An aspartate, next to a histidine in one of the target's strands, marks a binding site that mixes acidic side chains with aromatic ones. The target is immunity protein 50 of a polymorphic toxin system from Actinomycetes, and the binder is a 91-residue minibinder. Every structure and every change in binding described here comes from computation, not measurement.

Target: MTELEKATWTAADFEVMGWHDCRVHAVSIGVREDGFPWQRVLLDLDYIVRWVDPAFARRHFTFWIAPATLVFDEAWDVSGGLEPMNDLLEIADLHRLDPPDDRPDPLWHIEGHNFDLRLRAPGFTQYVRTPPVHSKSQYLTHPERGGLSFTERSYD

Starting binder: MKLEPRHGRYRVTITFIDEDGEPVHFEFELDSLAKEVEVVSGDKVLVLRATPEDLSSAARVKKFIRKTVKEQFGVKAGLSISVDYLAVEER

The predicted pose of the binder on its target:
Amino acid sequence: MTELEKATWTAADFEVMGWHDCRVHAVSIGVREDGFPWQRVLLDLDYIVRWVDPAFARRHFTFWIAPATLVFDEAWDVSGGLEPMNDLLEIADLHRLDPPDDRPDPLWHIEGHNFDLRLRAPGFTQYVRTPPVHSKSQYLTHPERGGLSFTERSYD
Amino acid sequence: MKLEPRHGRYRVTITFIDEDGEPVHFEFELDSLAKEVEVVSGDKVLVLRATPEDLSSAARVKKFIRKTVKEQFGVKAGLSISVDYLAVEER
């Protein structure tokens, strides 16, 4: 069983976090209710906490995975695109690029194998919604994860 | 929790419909340290010339293969790429 030291992670934790191979089940890009020009960008993803090496005669890795909500609460300059394809969204890397001198926030680049999402924001919060589970798959099914959710609540 | 890089082998499956409407299928194992690999399926040959970054994760491999297949073949429709992590033999 893999336990996390905490279930709510922020941009301060960026250097110890990694998103490669995480499936994205849904993306929300919304306006703020207060009329301010900043947007909220949320991703519902399967966060891979740990990769487990095969033992004995097994040839495949197994994974510790949890559903998570990744939130960029004060986002702006949101852009991106999707490839026309048969595959679901999957992250290759999440990059933080320092702002130019005349811009206040870093650029966050969510690079997928089949999509691209770029935005500026002061940071993010990631809520790990359930304790991680051990799976033979890199992805959780809807029953395993409880469907789609953008709930901003961690399990702890 | 930052993941350490994990290098090993991949099981790769590629399917698409070519410009003549014929189904094309490649299925092979790919070592994450490979530089150049030729894969044959029928009369088609796929040549992979990869950097270490191209092969650093399953998602990166998918991105690299999508680009390479589009460059080397006439893809009419249905391009799908599956990449599974496999264990390396003992090192």

The binder meets the site with its N-terminus, second helix and fifth strand. Each candidate mutates the running best, initially this starting binder.

What does R60→M + G78→K + L86→Y do? The binder's R60 forms salt bridges with target D93 and E111, G78 grazes target N86, and L86 rests on target R59 and H60. The candidate is predicted to be strongly deleterious, with no reliable bound structure. Losing the arginine's charge may matter, but the mutations cannot be separated.

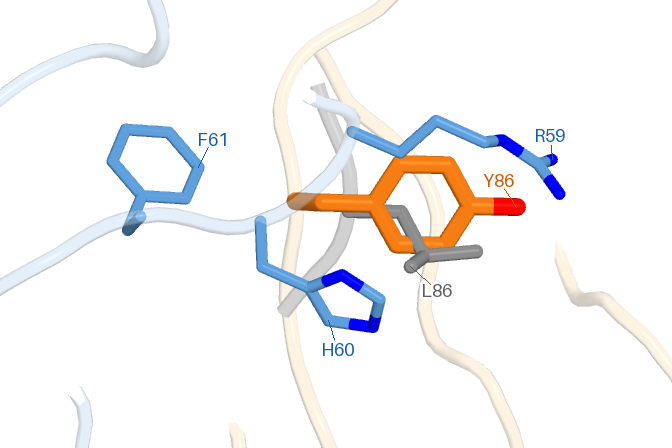
L86→Y overlaid on the earlier pose near target R59, H60 and F61, with the old side chain gray, the new one orange and target residues blue. The close-ups each come from a single predicted structure, whose polar contacts are dashed; the text counts only contacts that most of the models share.

How about R9→G + R60→Y + L79→I? Besides replacing the salt-bridging R60, this alters binder R9, which has no steady partner, and L79, which brushes target N86. It scores far below the running best and finds no convincing pose. Glycine could loosen the binder's first strand, though that is a guess.

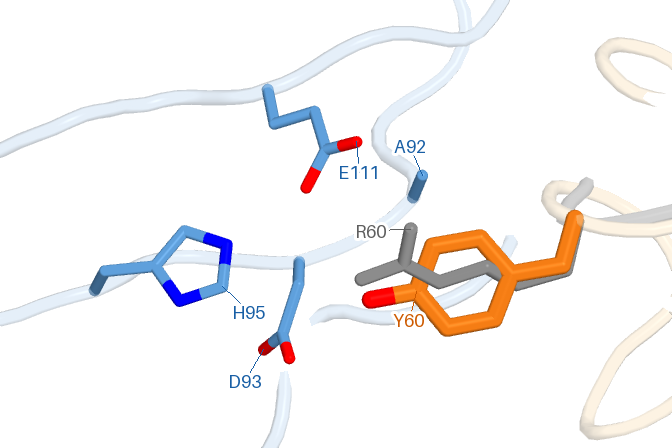
R60→Y overlaid on the earlier pose near target A92, D93 and E111.

What happens with S57→Y + A59→S + L79→T? Binder S57 lies against target H20, A59 touches target D21 and A92 while its backbone hydrogen-bonds to D21, and L79 skims N86. The combination is predicted to strengthen binding and becomes the running best. Y57 stays on H20, T79 makes only light contact, and S59 adds a hydrogen bond to D21. A small hydroxyl beside a carboxylate is a plausible gain, though none of the mutations is isolated. The salt bridge from binder K70 to target E83 disappears.

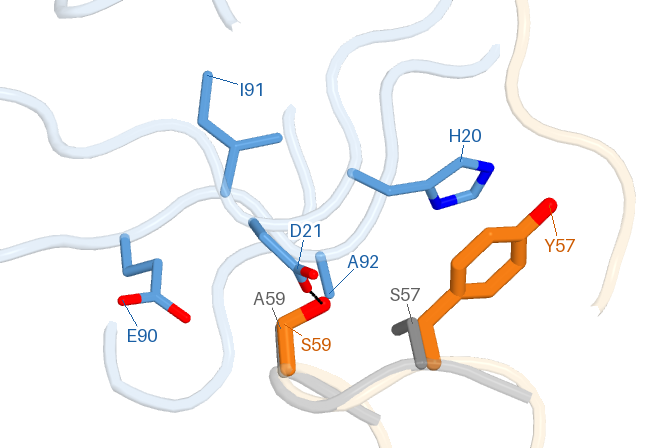
A59→S and S57→Y with target H20, D21 and A92.

Does L3→V make a difference? This leucine in the binder's N-terminal loop leans on target W51. The mutation is computed to be favorable and is carried forward. Valine keeps that contact, while binder M1 gains packing against target V16 and a backbone hydrogen bond with I48. The shorter side chain perhaps lets the terminus settle closer.

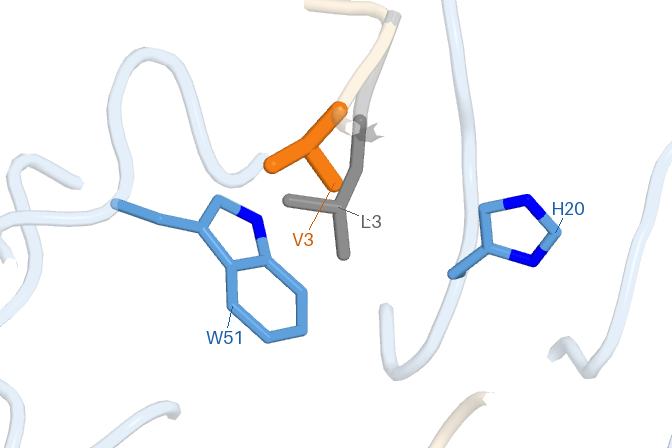
L3→V with target H20 and W51.

Where does K2→M + A58→N lead? Binder K2 hydrogen-bonds to the backbone of target E15 and V16, and A58 just reaches target D21. The pair is predicted to weaken binding sharply, leaving no trustworthy complex. Either losing the lysine or adding bulk near D21 could be responsible.

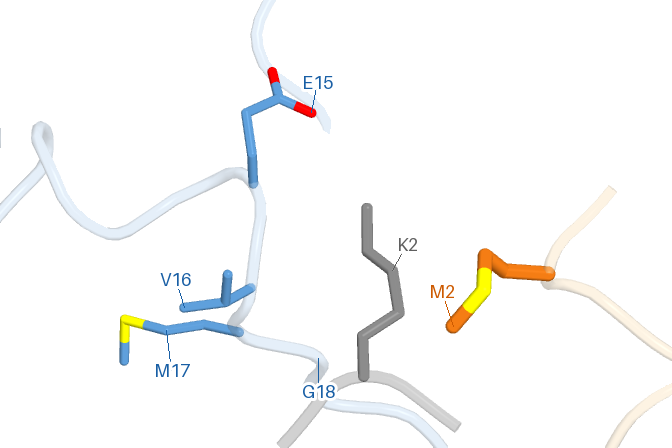
K2→M overlaid on the earlier pose near target E15, V16 and M17.

And K2→R + A58→L, replacing those same neighbors of target E15, V16 and D21? This candidate underperforms badly in silico. R2 keeps the V16 bond and touches target M17 but loses E15, while L58 reaches target Q138. Binder S59 trades its bond to D21's backbone for one to I91's, suggesting that the helix has been nudged aside.

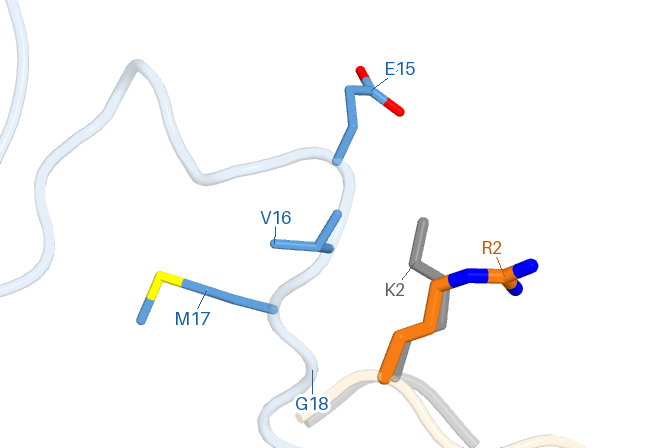
K2→R with target E15, V16 and M17.

What does K62→A do alone? The binder's lysine forms a salt bridge with target E90, lies against H113 and hydrogen-bonds to Y139. The mutation is computed to be highly unfavorable. The binder shifts, and A62 merely brushes target I29 and V31. The lysine's reach and charge probably help hold the helix in place.

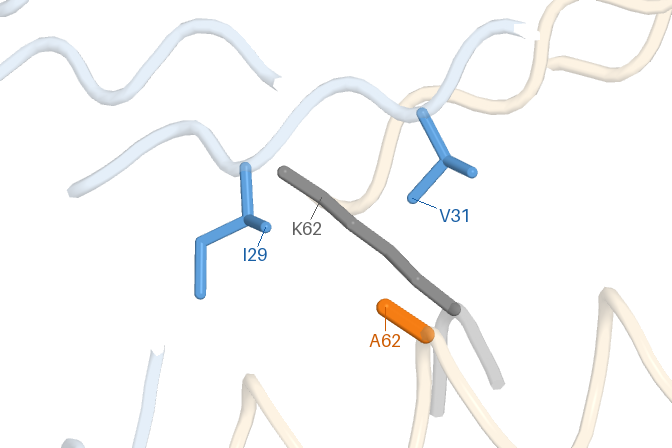
K62→A with target I29 and V31, the old binder overlaid on the new pose.

How does S59→K fare? Binder S59 hydrogen-bonds to both the side chain and backbone of target D21 and sits against A92. The candidate scores far below the running best, and no dependable pose emerges. A lysine might seem suited to an acidic patch, but this spot is probably too tight for it.

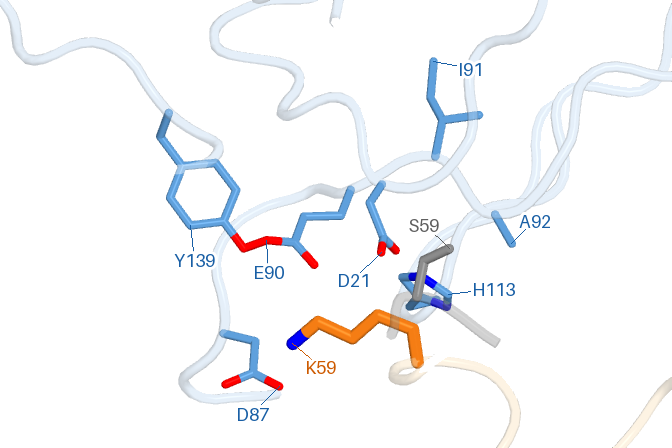
S59→K with target D21, E90, A92 and H113.

What comes of Y57→E + K62→Y? Binder Y57 rests on and hydrogen-bonds to target H20, while K62 pairs with target E90. The result is predicted to be severely deleterious, with no credible docking. Losing K62 may suffice to explain it, and glutamate also brings negative charge toward D21.

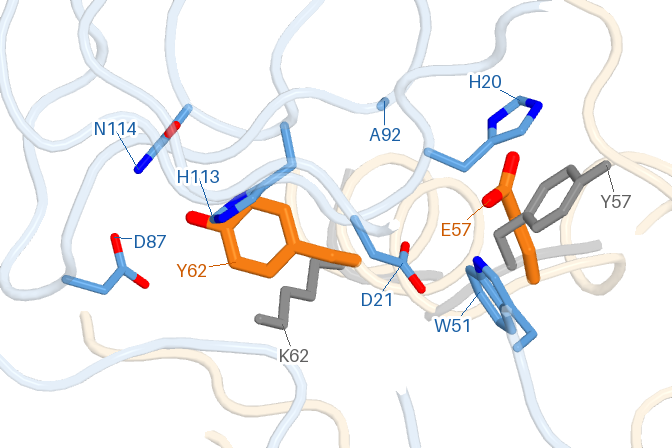
K62→Y and Y57→E overlaid on the earlier pose near target H20, D21 and H113.

What about S59→Y + K62→Y + R66→L, all along the binder's helix? S59 holds target D21, K62 holds E90, and R66 forms a salt bridge with D87 and hydrogen bonds with H113. The trio is predicted to weaken binding greatly, and its placement is uncertain. It likely combines crowding at 59 with the loss of complementary charges.

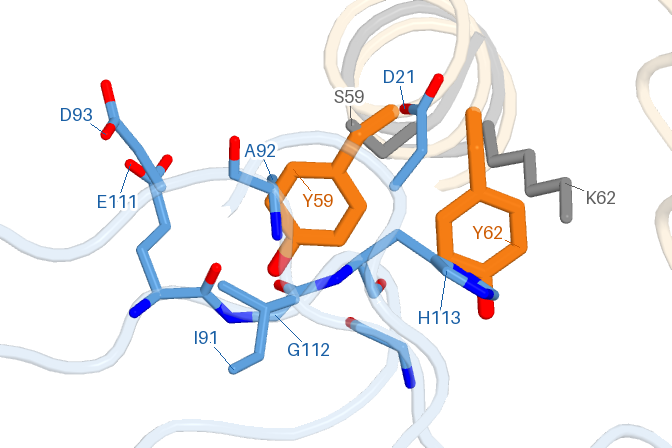
S59→Y and K62→Y overlaid on the earlier pose near target D21, E90 and H113.

How does the target take R66→D + Y85→E + L86→H? Binder R66 pairs with target D87, Y85 hydrogen-bonds to D21 while nestling against W51, F61 and Q138, and L86 grazes target R59, H60 and F61. The candidate falls far short of the running best in silico, without a settled pose. Carboxylates facing D87 and D21 would plausibly be repelled, and the tyrosine's ring is gone too.

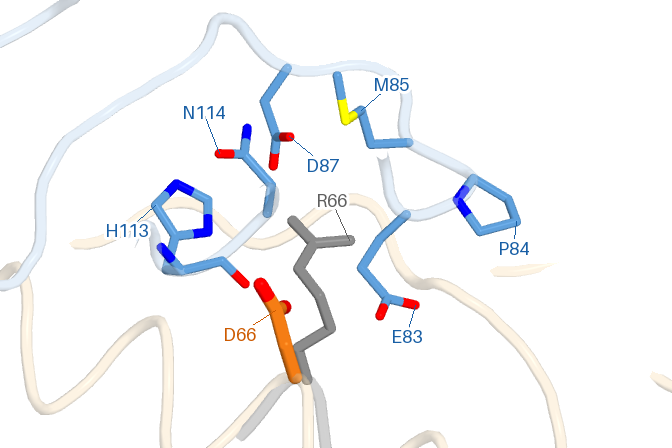
R66→D overlaid on the earlier pose near target E83, D87 and H113.

What follows from R60→Y + S80→R? Binder R60 now touches target A92 and bridges to E111, and S80 lightly meets N86 and D87. The pair is predicted to be neutral, so the running best stays. Y60 lies across A92, D93 and E111 and hydrogen-bonds to E111, while R80 bonds to N86's backbone. Charge at 60 therefore looks dispensable in this setting, and the earlier R60→Y result may reflect its companion mutations or different background.

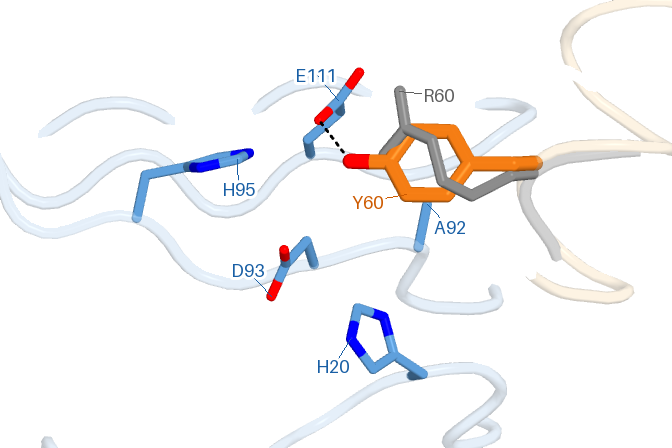
R60→Y with target A92, D93 and E111.

What is the effect of M1→F? The binder's first residue tucks against target W9, V16 and V49, and its backbone hydrogen-bonds with Y47, I48 and V49. The swap is computed to be very unfavorable, and the model cannot place the binder reliably. A rigid ring probably fits poorly where flexible methionine can bend.

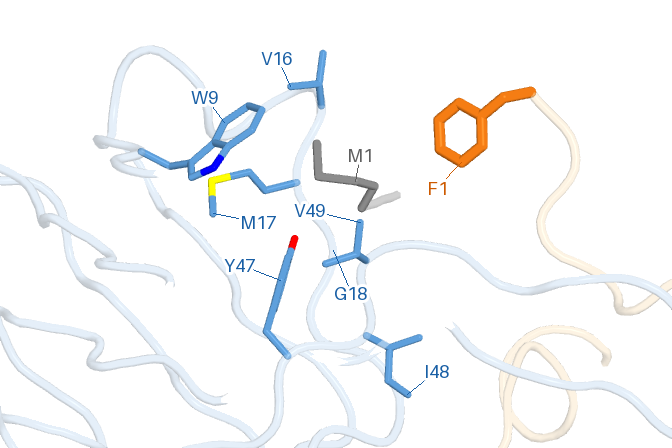
M1→F overlaid on the earlier pose near target W9, V16, Y47 and V49.

Does A87→S matter? Binder A87 touches target P54 and R59, sharing a backbone hydrogen bond with the latter. The candidate scores about level with the running best and is not kept. Serine still touches R59 and bonds to the backbone of target R58, but loses P54 and the R59 bond, apparently an even trade.

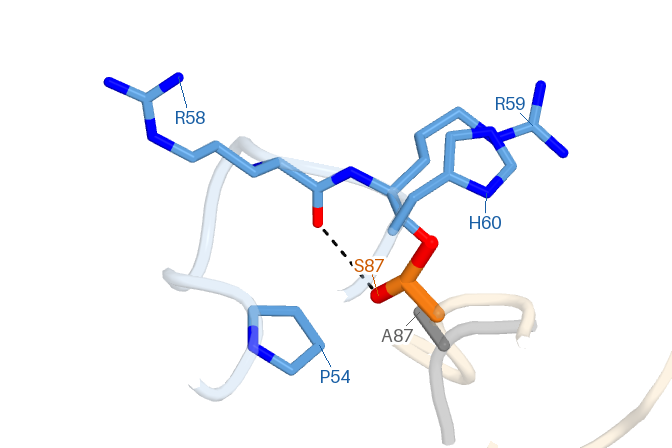
A87→S with target P54, R58 and R59.

Where does A58→E + S59→F + K62→E land? Binder A58 and S59 sit by target D21, and K62 pairs with E90. It is predicted to be markedly deleterious, yielding no believable complex. New acids face an acidic surface and a ring fills the serine's small space, so several causes are plausible.

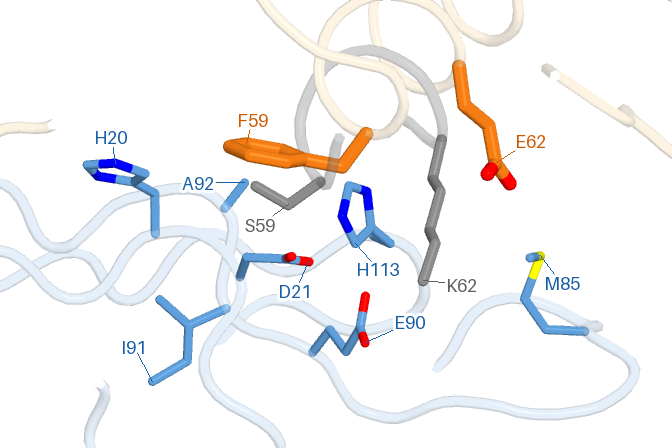
S59→F and K62→E with target D21, E90, A92 and H113.

What do G8→V + T79→L bring? Binder G8 has no lasting target contact, and T79 shares a backbone hydrogen bond with target N86. The candidate outperforms the running best by a wide margin in silico and replaces it. V8 packs against target F61, and the restored L79 still bonds to N86 through its backbone. Binder V88 takes over A87's P54 contact and R59 backbone bond, and K70 regains E83. Valine may both cover F61 and steady its own strand, but the mutations share the credit.

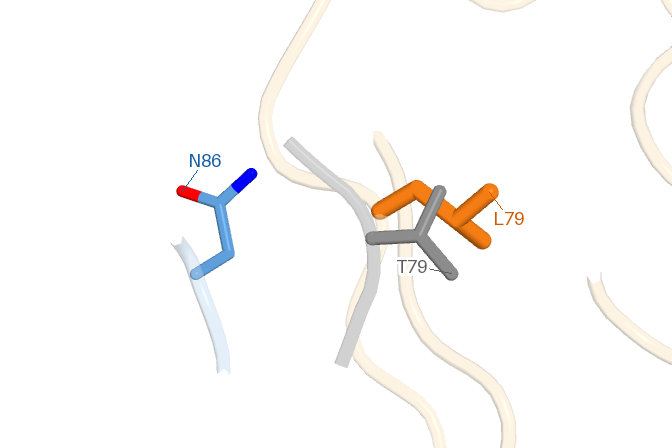
T79→L with target N86.

How does Y57→I + V88→E compare? Binder Y57 lies on target H20, while V88 touches P54 and F61 and bonds to R59's backbone. The pair is predicted to weaken binding substantially. I57 still meets H20, but E88 has no steady partner, and binder M1 and K2 lose bonds to the target's backbone. Glutamate probably suits the nonpolar patch poorly, though I57 may contribute.

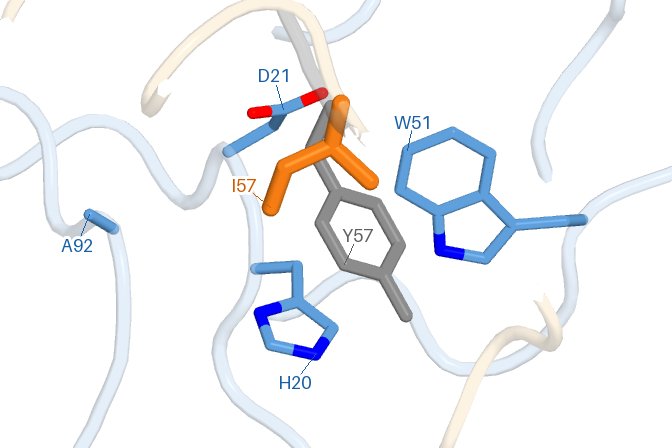
Y57→I with target H20, D21 and W51.

The overall best differs from the start by L3→V + G8→V + S57→Y + A59→S. It scores far above the starting binder, and its interface is predicted with confidence.

Final binder: MKVEPRHVRYRVTITFIDEDGEPVHFEFELDSLAKEVEVVSGDKVLVLRATPEDLSYASRVKKFIRKTVKEQFGVKAGLSISVDYLAVEER

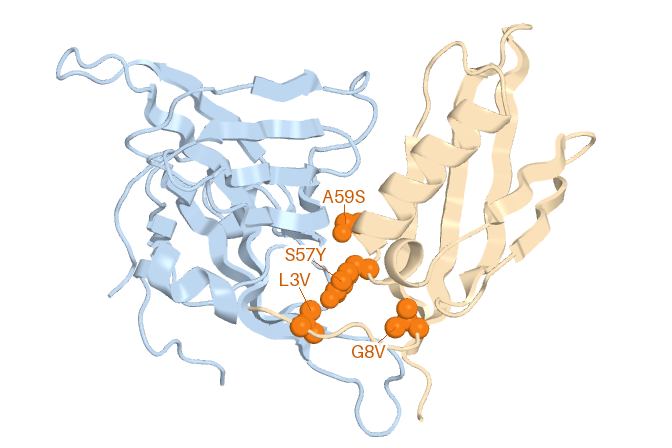
The final complex, with the target pale blue, the binder pale orange and side chains that differ from the start as orange spheres.

For this target, the predictions favor a helix with a small residue at binder position 59, serine in the best design, against target D21, and a lysine at 62 against E90. Binder K63, R66 and K70 extend the charge pairing to target E111, D87 and E83, though none was varied alone. Position 60 appears more forgiving.

Around that helix, the predictions favor flexible M1 and compact V3 against target V49 and W51, with K2 bonding to the target's backbone. The best design also sets Y57 on target H20, and V8, Y85 and V88 around target F61. They argue against bulk at 1 or 59 and against removing K62. Less certainly, since these changes came in combinations, they discourage enlarging A58 or placing acids opposite the target's carboxylates or its P54 and F61 patch.